# Reading a minibinder interface on a peptidase A2 domain protein

A tyrosine on one of the target's loops lay against two helices of the starting binder at once. The rest of the site offered an exposed strand edge, a nonpolar patch and a pair of acidic side chains. The target was a peptidase A2 domain-containing protein from Bacillales, and the binder was an 82-residue minibinder. Nothing here was measured: all structures and outcomes were computed predictions.

Target sequence: MDIHYDGNLLTVELTVQYRSQSMKISDVIVDTGSSHTVFSPDVLEKIGVTYENGDPVYEAYGIGGTVPFYTKILDEIIIDSLRLERVEVDVGMLPKSHQGLLGLDILQANGFVVDLDKLELRLPESIS

Starting binder: QRRRVSEKFLDFLRELFEEFLELGVDAFLAKYGVRVDDDQRATMERARERVLRNGKEGYERQAVKFILTALATMQPQIAAVQ

Predicted complex (target, then binder):
């Protein structure tokens, strides 16, 4: 899939599904420095994701201090040709109203190649 | 590396949010000794107005944003109260 580069950040478009609703999210930062995938609460509320009693809330400690979030299991995330089901994601505030961060929990776990020369996010070919 | 926030503390933050809605932005900030810039203050005013205008439909949306913001920005003030 194409990576958009604005001279500062690398972004991709992906599709998320929660219960009966789905949407495309177009400002998702490709972030190899993040261990977890994060979406803003404002974005996910558009498909009915809200904090519910019993959803875990966490604090993570990072270089910039404490980062709070809650977690939600999305029914599906579609990235290019890859369909991931029942994906736990962090829901937390992002700077500059960015819509999401695609982290290593998805990128590394699925073997995605970030091609900065072609500006392309792709799955490796199956090689057994 | 990630620490779960207790349900008891989340309940405290929900009570704090309800107090914020009742007092209004300026009185709430003054009570807890919190300083914010003009953009932050305007955001708090808009959030409170959305809840008051829309009732329960907007409550949970604004409550979660308040809780996340309080955890990120008000931890020393909250710790001093407890």
């Amino acid at each position: 899939m194409d990576i958009h580069y604005d001279g500062n950040l690398l972004t991709v478009e992906l599709t998320v599904q929660y219960r009966s609703q789905s949407m495309k999210i177009s400002d998702v930062i490709v972030d190899t420095g993040s261990s977890h995938t994060v979406f803003s609460p404002d974005v996910l509320e558009k498909i009915g994701v809200t904090y519910e009693n019993g959803d875990p809330v966490y604090e993570a400690y990072g270089i910039g201090g404490t980062v709070p979030f809650y977690t939600k299991i999305l029914d599906e995330i579609i990235i290019d040709s890859l369909r991931l089901e029942r994906v736990e994601v962090d829901v937390g505030m992002l700077p500059k109203s960015h819509q999401g961060l695609l982290g290593l929990d998805i990128l590394q776990a699925n073997g995605f190649v970030v091609d900065l020369d072609k500006l392309e996010l792709r799955l490796p070919e199956s090689i057994s | 590396q990630r620490r779960r926030v207790s349900e008891k503390f989340l309940d405290f933050l929900r009570e704090l949010f309800e107090e914020f809605l009742e007092l209004g932005v300026d009185a709430f900030l003054a009570k807890y000794g919190v300083r914010v810039d003009d953009d932050q203050r305007a955001t708090m005013e808009r959030a409170r107005e959305r809840v008051l205008r829309n009732g329960k439909e907007g409550y949970e949306r604004q409550a979660v944003k308040f809780i996340l913001t309080a955890l990120a920005t008000m931890q020393p003030q909250i710790a001093a109260v407890q």

The binder's first strand and the loop after it paired with the backbone of target V57 and E59. Its fourth helix ran from target D42 and E45, past that tyrosine, Y51, to the patch around target P68. A script chose the substitutions, and each design was made from, and compared with, the best design so far.

## L10→N

Binder L10, in the first helix, rested against target V57. Bearing the L10→N substitution, the binder was predicted to bind less strongly, and the starting design stayed. The variant could not be placed reliably on the target. A polar amide is probably a poor substitute for leucine beside a valine.

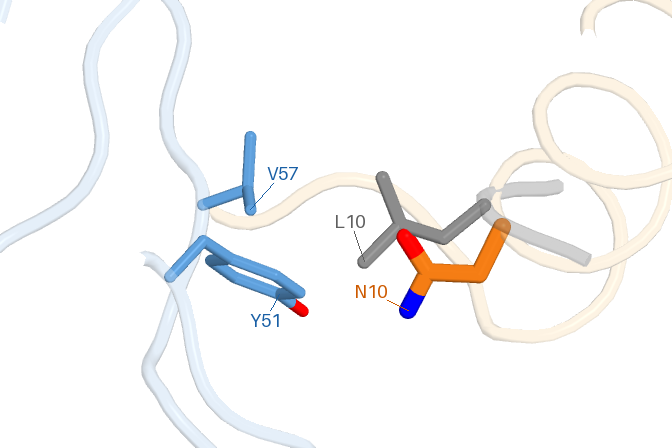
L10→N laid onto the earlier pose near target Y51 and V57, with the old side chain gray, the new one orange and target residues blue. These views use one predicted model apiece and draw its polar contacts as dashes; the text follows the consensus of the predictions, so the two can differ.

## R61→L

Binder R61, in the fourth helix, formed salt bridges with target D42 and E45. Given R61→L, the binder was expected to bind far better, and this became the best design so far. Leucine lay against target P41 and E45, while binder K65 settled against target D42 and M93. Exposed salt bridges often earn little because water competes for the charges, and a shorter side chain may have let the helix seat better.

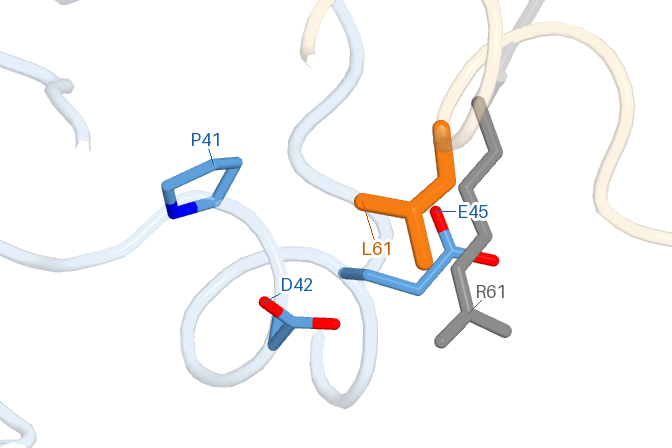
R61→L beside target P41, D42 and E45.

## Q1→W and K65→N

Binder Q1 only grazed target E59, A60 and Y61, whereas binder K65, in the fourth helix, touched target P41 and M93 and bridged to D42. The variant with Q1→W and K65→N was modelled as binding far less tightly than the best design so far, and was dropped. No dependable pose emerged. Loss of the lysine's charge and reach was a plausible cause, though the tryptophan may have contributed.

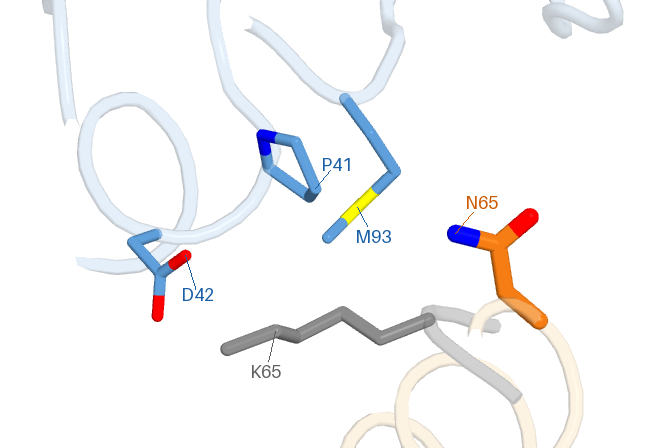
K65→N laid onto the earlier pose, with target P41, D42 and M93.

## L61→D and V64→M

Binder L61 touched target P41 and E45, and binder V64, a turn further on, touched target Y51 and Y70. Applied together, L61→D and V64→M were predicted to benefit binding, and both were carried forward.

Methionine kept both tyrosines and also reached target V57. Aspartate met target T50 and hydrogen-bonded to the backbone of Y51, although it sat near the like charge of target E45. Binder R46 gained a salt bridge to target D42, and binder R50 and K65 gained bridges to target E45. Fuller packing and new polar contacts may have outweighed the repulsion, but neither substitution could be credited alone.

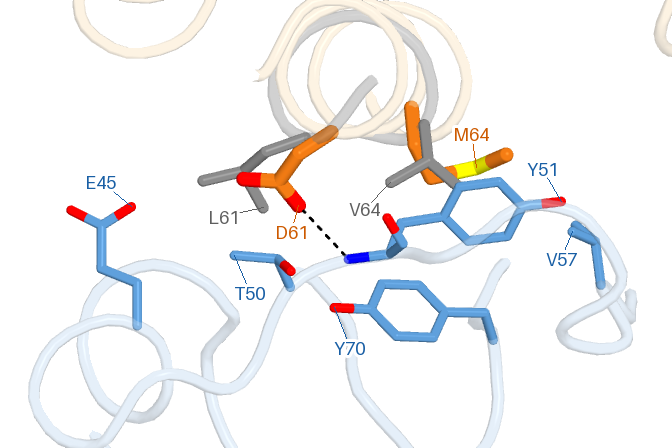
L61→D and V64→M with target E45, T50, Y51, V57 and Y70, the old binder laid onto the new pose.

## K65→T

Binder K65 now bridged target D42 and E45 and lay against M93. With K65→T, the binder was predicted to bind far less strongly, so lysine stayed. Threonine only brushed target M93, and binder D61 was no longer close to target E45. A short, neutral side chain could not replace the salt bridges, which likely explained the large loss.

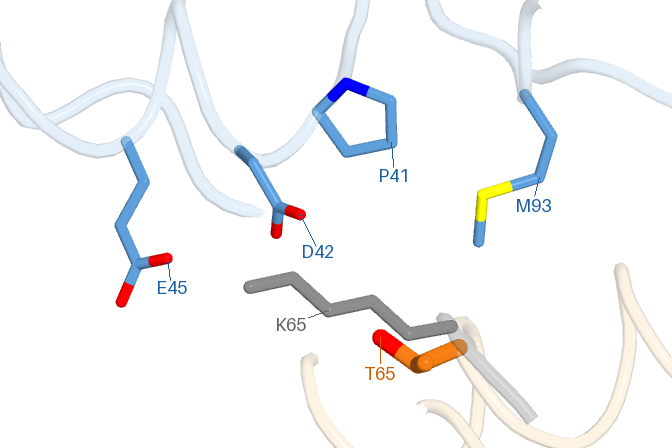
K65→T with target P41, D42, E45 and M93.

## T69→V

Binder T69, in the fourth helix, made only glancing contact with target M93. Given T69→V, the binder was expected to bind better, and valine was carried forward. Its contact with target M93 was just as faint, so the contacts did not explain the gain. Exchanging a hydroxyl for a methyl may have suited the binder's own packing.

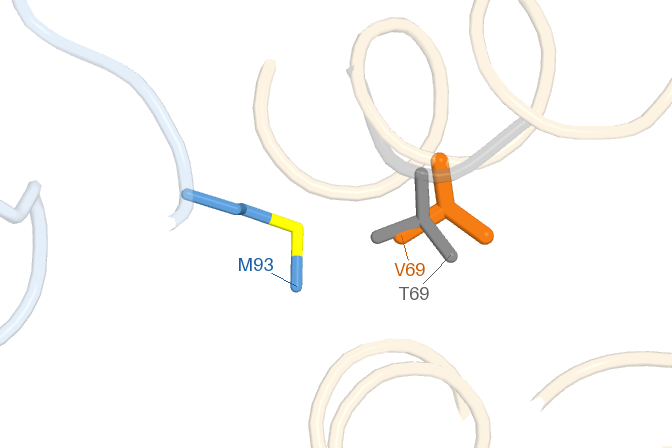
T69→V beside target M93.

## V69→I

Binder V69 scarcely reached target M93. The V69→I variant was predicted to bind about as well as the best design so far, and valine stayed. Isoleucine's extra carbon brought it properly against target M93, but that contact apparently added little.

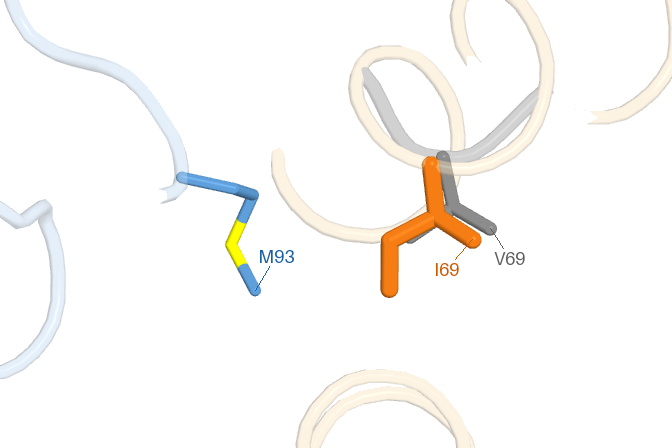
V69→I beside target M93.

## Q1→F and L10→F

Binder Q1 skimmed target E59, A60 and Y61, and binder L10 leaned on target V57. Together, Q1→F and L10→F were predicted to be detrimental to binding, and neither was kept. Binder F1 made a backbone hydrogen bond with target Y61, and binder F10 touched target Y51 as well as V57. These added contacts did not account for the loss. A ring might have crowded position 10, but the substitutions were not tested separately.

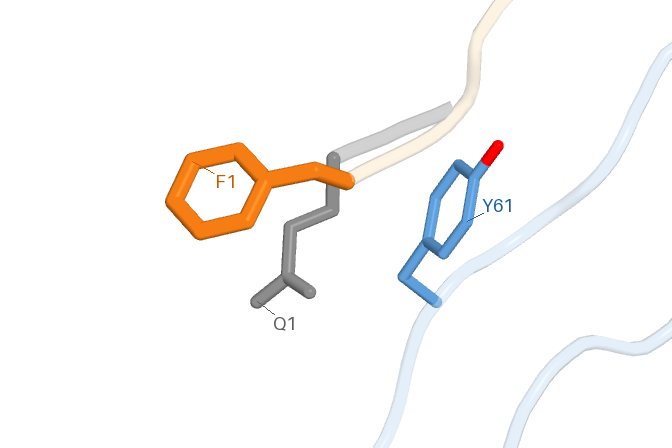
Q1→F beside target Y61.

## R50→Q and E60→W

Binder R50, in the third helix, bridged to target E45, while binder E60, in the fourth, grazed target Y51, E52 and N53. Bearing R50→Q and E60→W, the binder was computed to bind less strongly, and the pair was set aside. Glutamine held no lasting target contact, and tryptophan merely brushed target Y51. The cost could have come from the lost salt bridge, from a large ring with little to pack against, or from both.

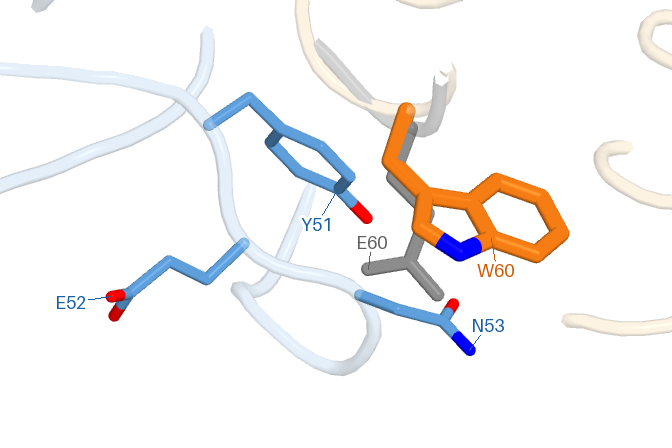
E60→W with target Y51, E52 and N53.

## E60→P and M64→F

Binder E60 lay at the fringe of target Y51, E52 and N53, and binder M64 sat against target Y51, V57 and Y70. Given E60→P and M64→F, the binder was expected to bind far worse, and both were discarded.

Proline met target Y51 and N53, and phenylalanine added target F69 to methionine's partners. Elsewhere, binder D39 lost its hydrogen bond to the backbone of target K96, binder T43 left target M93, and binder K65 lost its bridge to target D42. A rigid ring or a proline in the helix may have shifted how the binder sat.

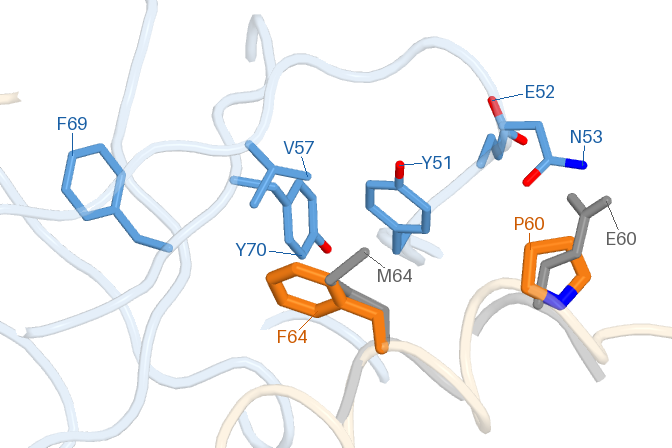
M64→F and E60→P with target Y51, E52, N53, V57, F69 and Y70.

## L10→Y and M64→R

Binder L10 and M64 both touched target V57, and the methionine also met target Y51 and Y70. The variant with L10→Y and M64→R was predicted to bind far less tightly than the best design so far, and was not kept. Its placement was too uncertain to assign contacts. Added bulk and a charge in this largely nonpolar cluster were both possible causes.

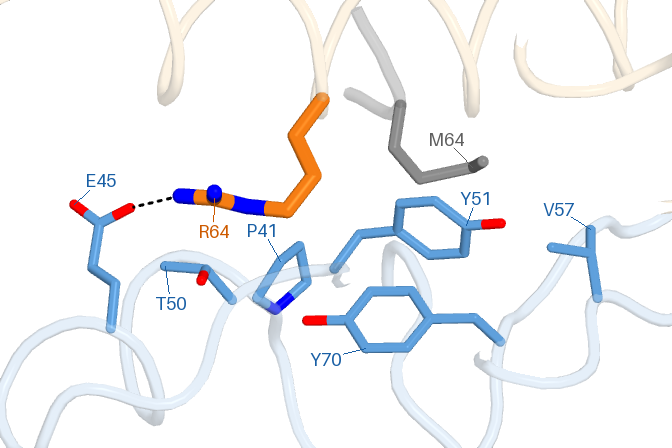
M64→R with target P41, E45, T50, Y51, V57 and Y70.

## R46→M

Binder R46, in the third helix, formed a salt bridge with target D42. Applied to this binder, R46→M was predicted to be roughly neutral for binding, and arginine stayed. Methionine found no steady partner on the target. The bridge therefore seemed dispensable, perhaps because binder K65 also paired with target D42.

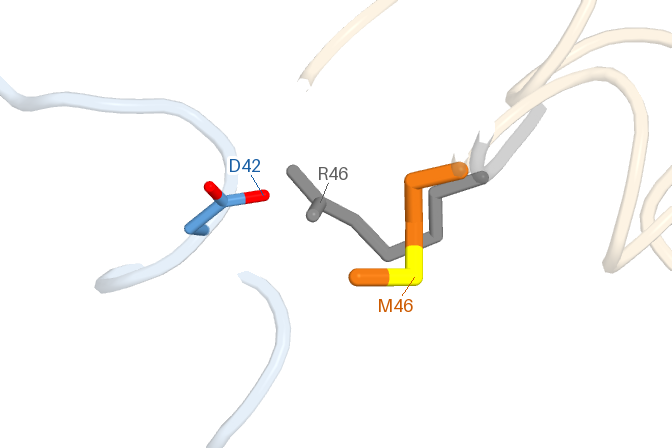
R46→M near target D42.

## L10→P and Q75→R

Binder L10 packed against target V57, and binder Q75, late in the fourth helix, hydrogen-bonded to target E59. Bearing L10→P and Q75→R, the binder was modelled as binding far less strongly, and the pair was dropped. The complex had no trustworthy arrangement. Proline lacks the backbone hydrogen that helices rely on, so it may have disrupted the first helix, though this design could not separate the two effects.

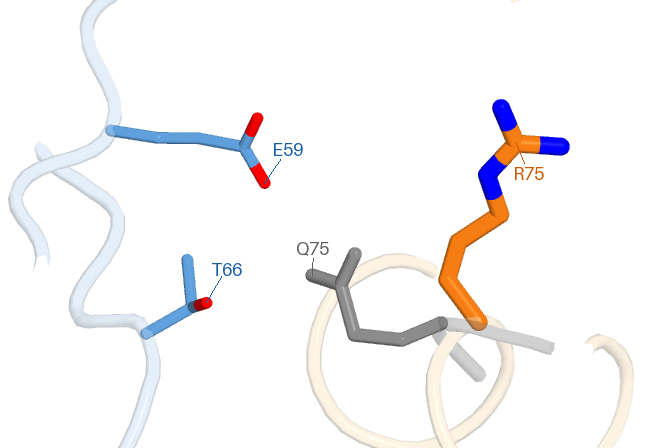
Q75→R laid onto the earlier pose, with target E59 and T66.

## R2→M

Binder R2, in the first strand, hydrogen-bonded to target H36, lay against H36, Y58 and F69, and bridged to D90. Given R2→M, the binder was expected to bind much as before, and arginine remained. Methionine touched target Y58 and A60, and binder R3 gained a hydrogen bond to target Y61. These contacts may have offset the losses, or the strand may have depended mainly on backbone pairing.

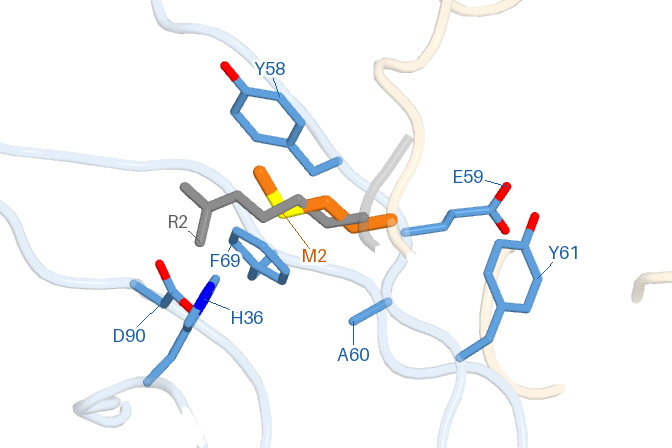
R2→M with target H36, Y58, E59, A60, Y61, F69 and D90.

## D61→V and K65→N

Binder D61 touched target T50 and hydrogen-bonded to the Y51 backbone, while binder K65 bridged target D42 and E45. The variant with D61→V and K65→N was predicted to bind far less tightly than the best design so far, and was discarded. Valine kept only target T50, and asparagine hardly reached target P41, D42 and M93. The result fit a need for the lysine, although the lost hydrogen bond may also have mattered.

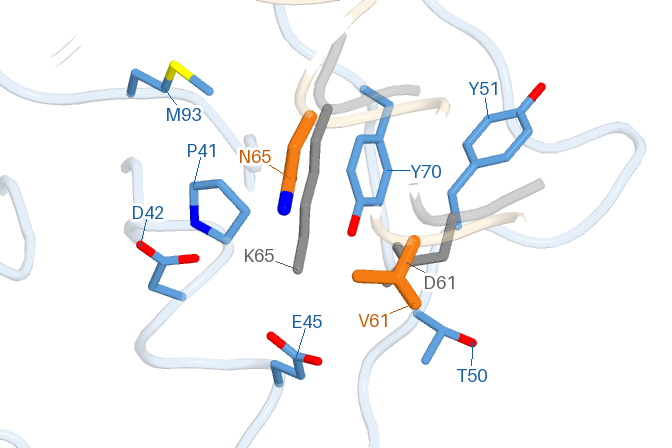
D61→V and K65→N with target P41, D42, E45, T50, Y51, Y70 and M93.

## L10→G

Binder L10 still sat on target V57. On its own, L10→G was predicted to be highly detrimental to binding, so leucine stayed. Glycine made no persistent target contact. Binder D39 lost its hydrogen bond to the backbone of target K96, although binder R3 gained one to target Y61. Glycine probably both left a gap and loosened the helix.

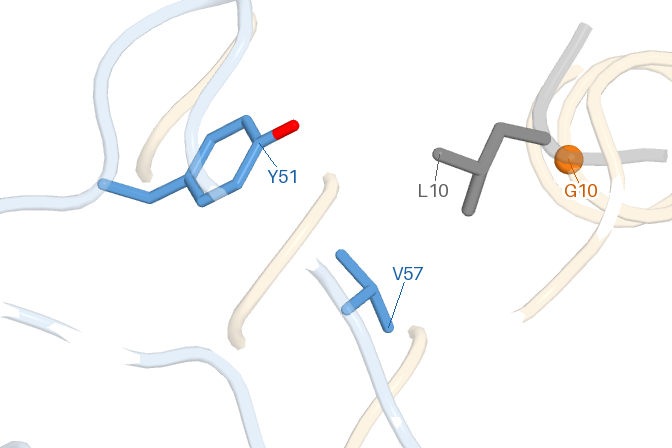
L10→G near target Y51 and V57.

## R50→E and Q75→R

Binder R50 bridged to target E45, and binder Q75 hydrogen-bonded to target E59. Bearing R50→E and Q75→R, the binder was predicted to bind with about the same strength, and neither was adopted. Glutamate had no stable target contact, while the new arginine formed a salt bridge with target E59. Either both positions were tolerant, or a gain cancelled a loss. The result also pointed toward proline as the likelier problem when L10→P accompanied Q75→R.

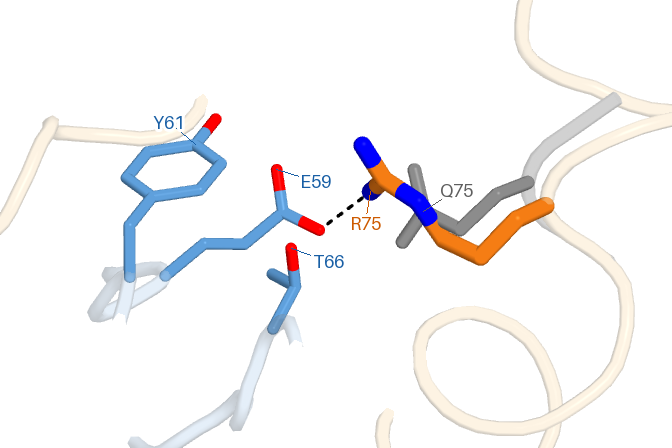
Q75→R with target E59, Y61 and T66.

## R61→D, V64→M and T69→V together

The best design overall carried these three substitutions, all in the fourth helix. It was predicted to bind far better than the start, with a confidently modelled interface.

Final binder: QRRRVSEKFLDFLRELFEEFLELGVDAFLAKYGVRVDDDQRATMERARERVLRNGKEGYEDQAMKFILVALATMQPQIAAVQ

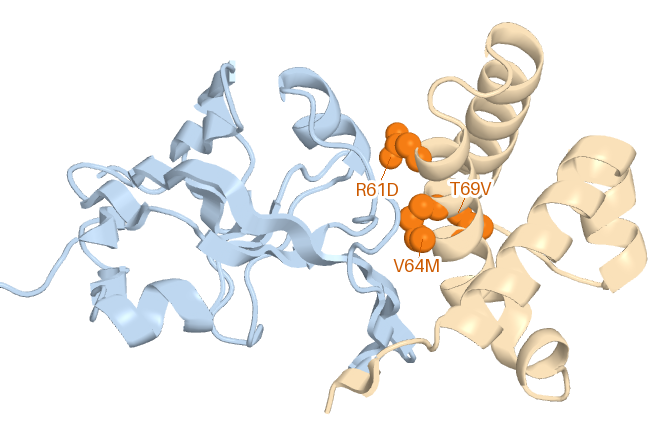
The whole final complex, with the target pale blue, the binder pale orange and the side chains that differ from the start as orange spheres.

## What this target wants from a binder

The predictions most clearly favored two binder side chains: a lysine at 65, able to reach target D42 and E45, and a leucine at 10 against target V57. Every design that replaced either fared worse. They also favored leucine over arginine at binder position 61, and then aspartate there together with a flexible, nonpolar methionine at 64 among target Y51, V57 and Y70.

Backbone pairing from binder R3 and V5, and nonpolar packing of binder L68, L71 and A72 on target P68, were present in both the starting and final designs, but those positions were never varied. Binder position 69 favored valine or isoleucine over threonine, while positions 2 and 46 each tolerated methionine in place of a salt-bridging arginine.

The predictions argued against short, neutral residues at binder position 65 and against glycine or asparagine at 10. Aromatic rings or proline at 10 or 60, and phenylalanine or arginine at 64, were also disfavored, though only in paired substitutions. Extra contacts alone did not reliably improve predicted binding.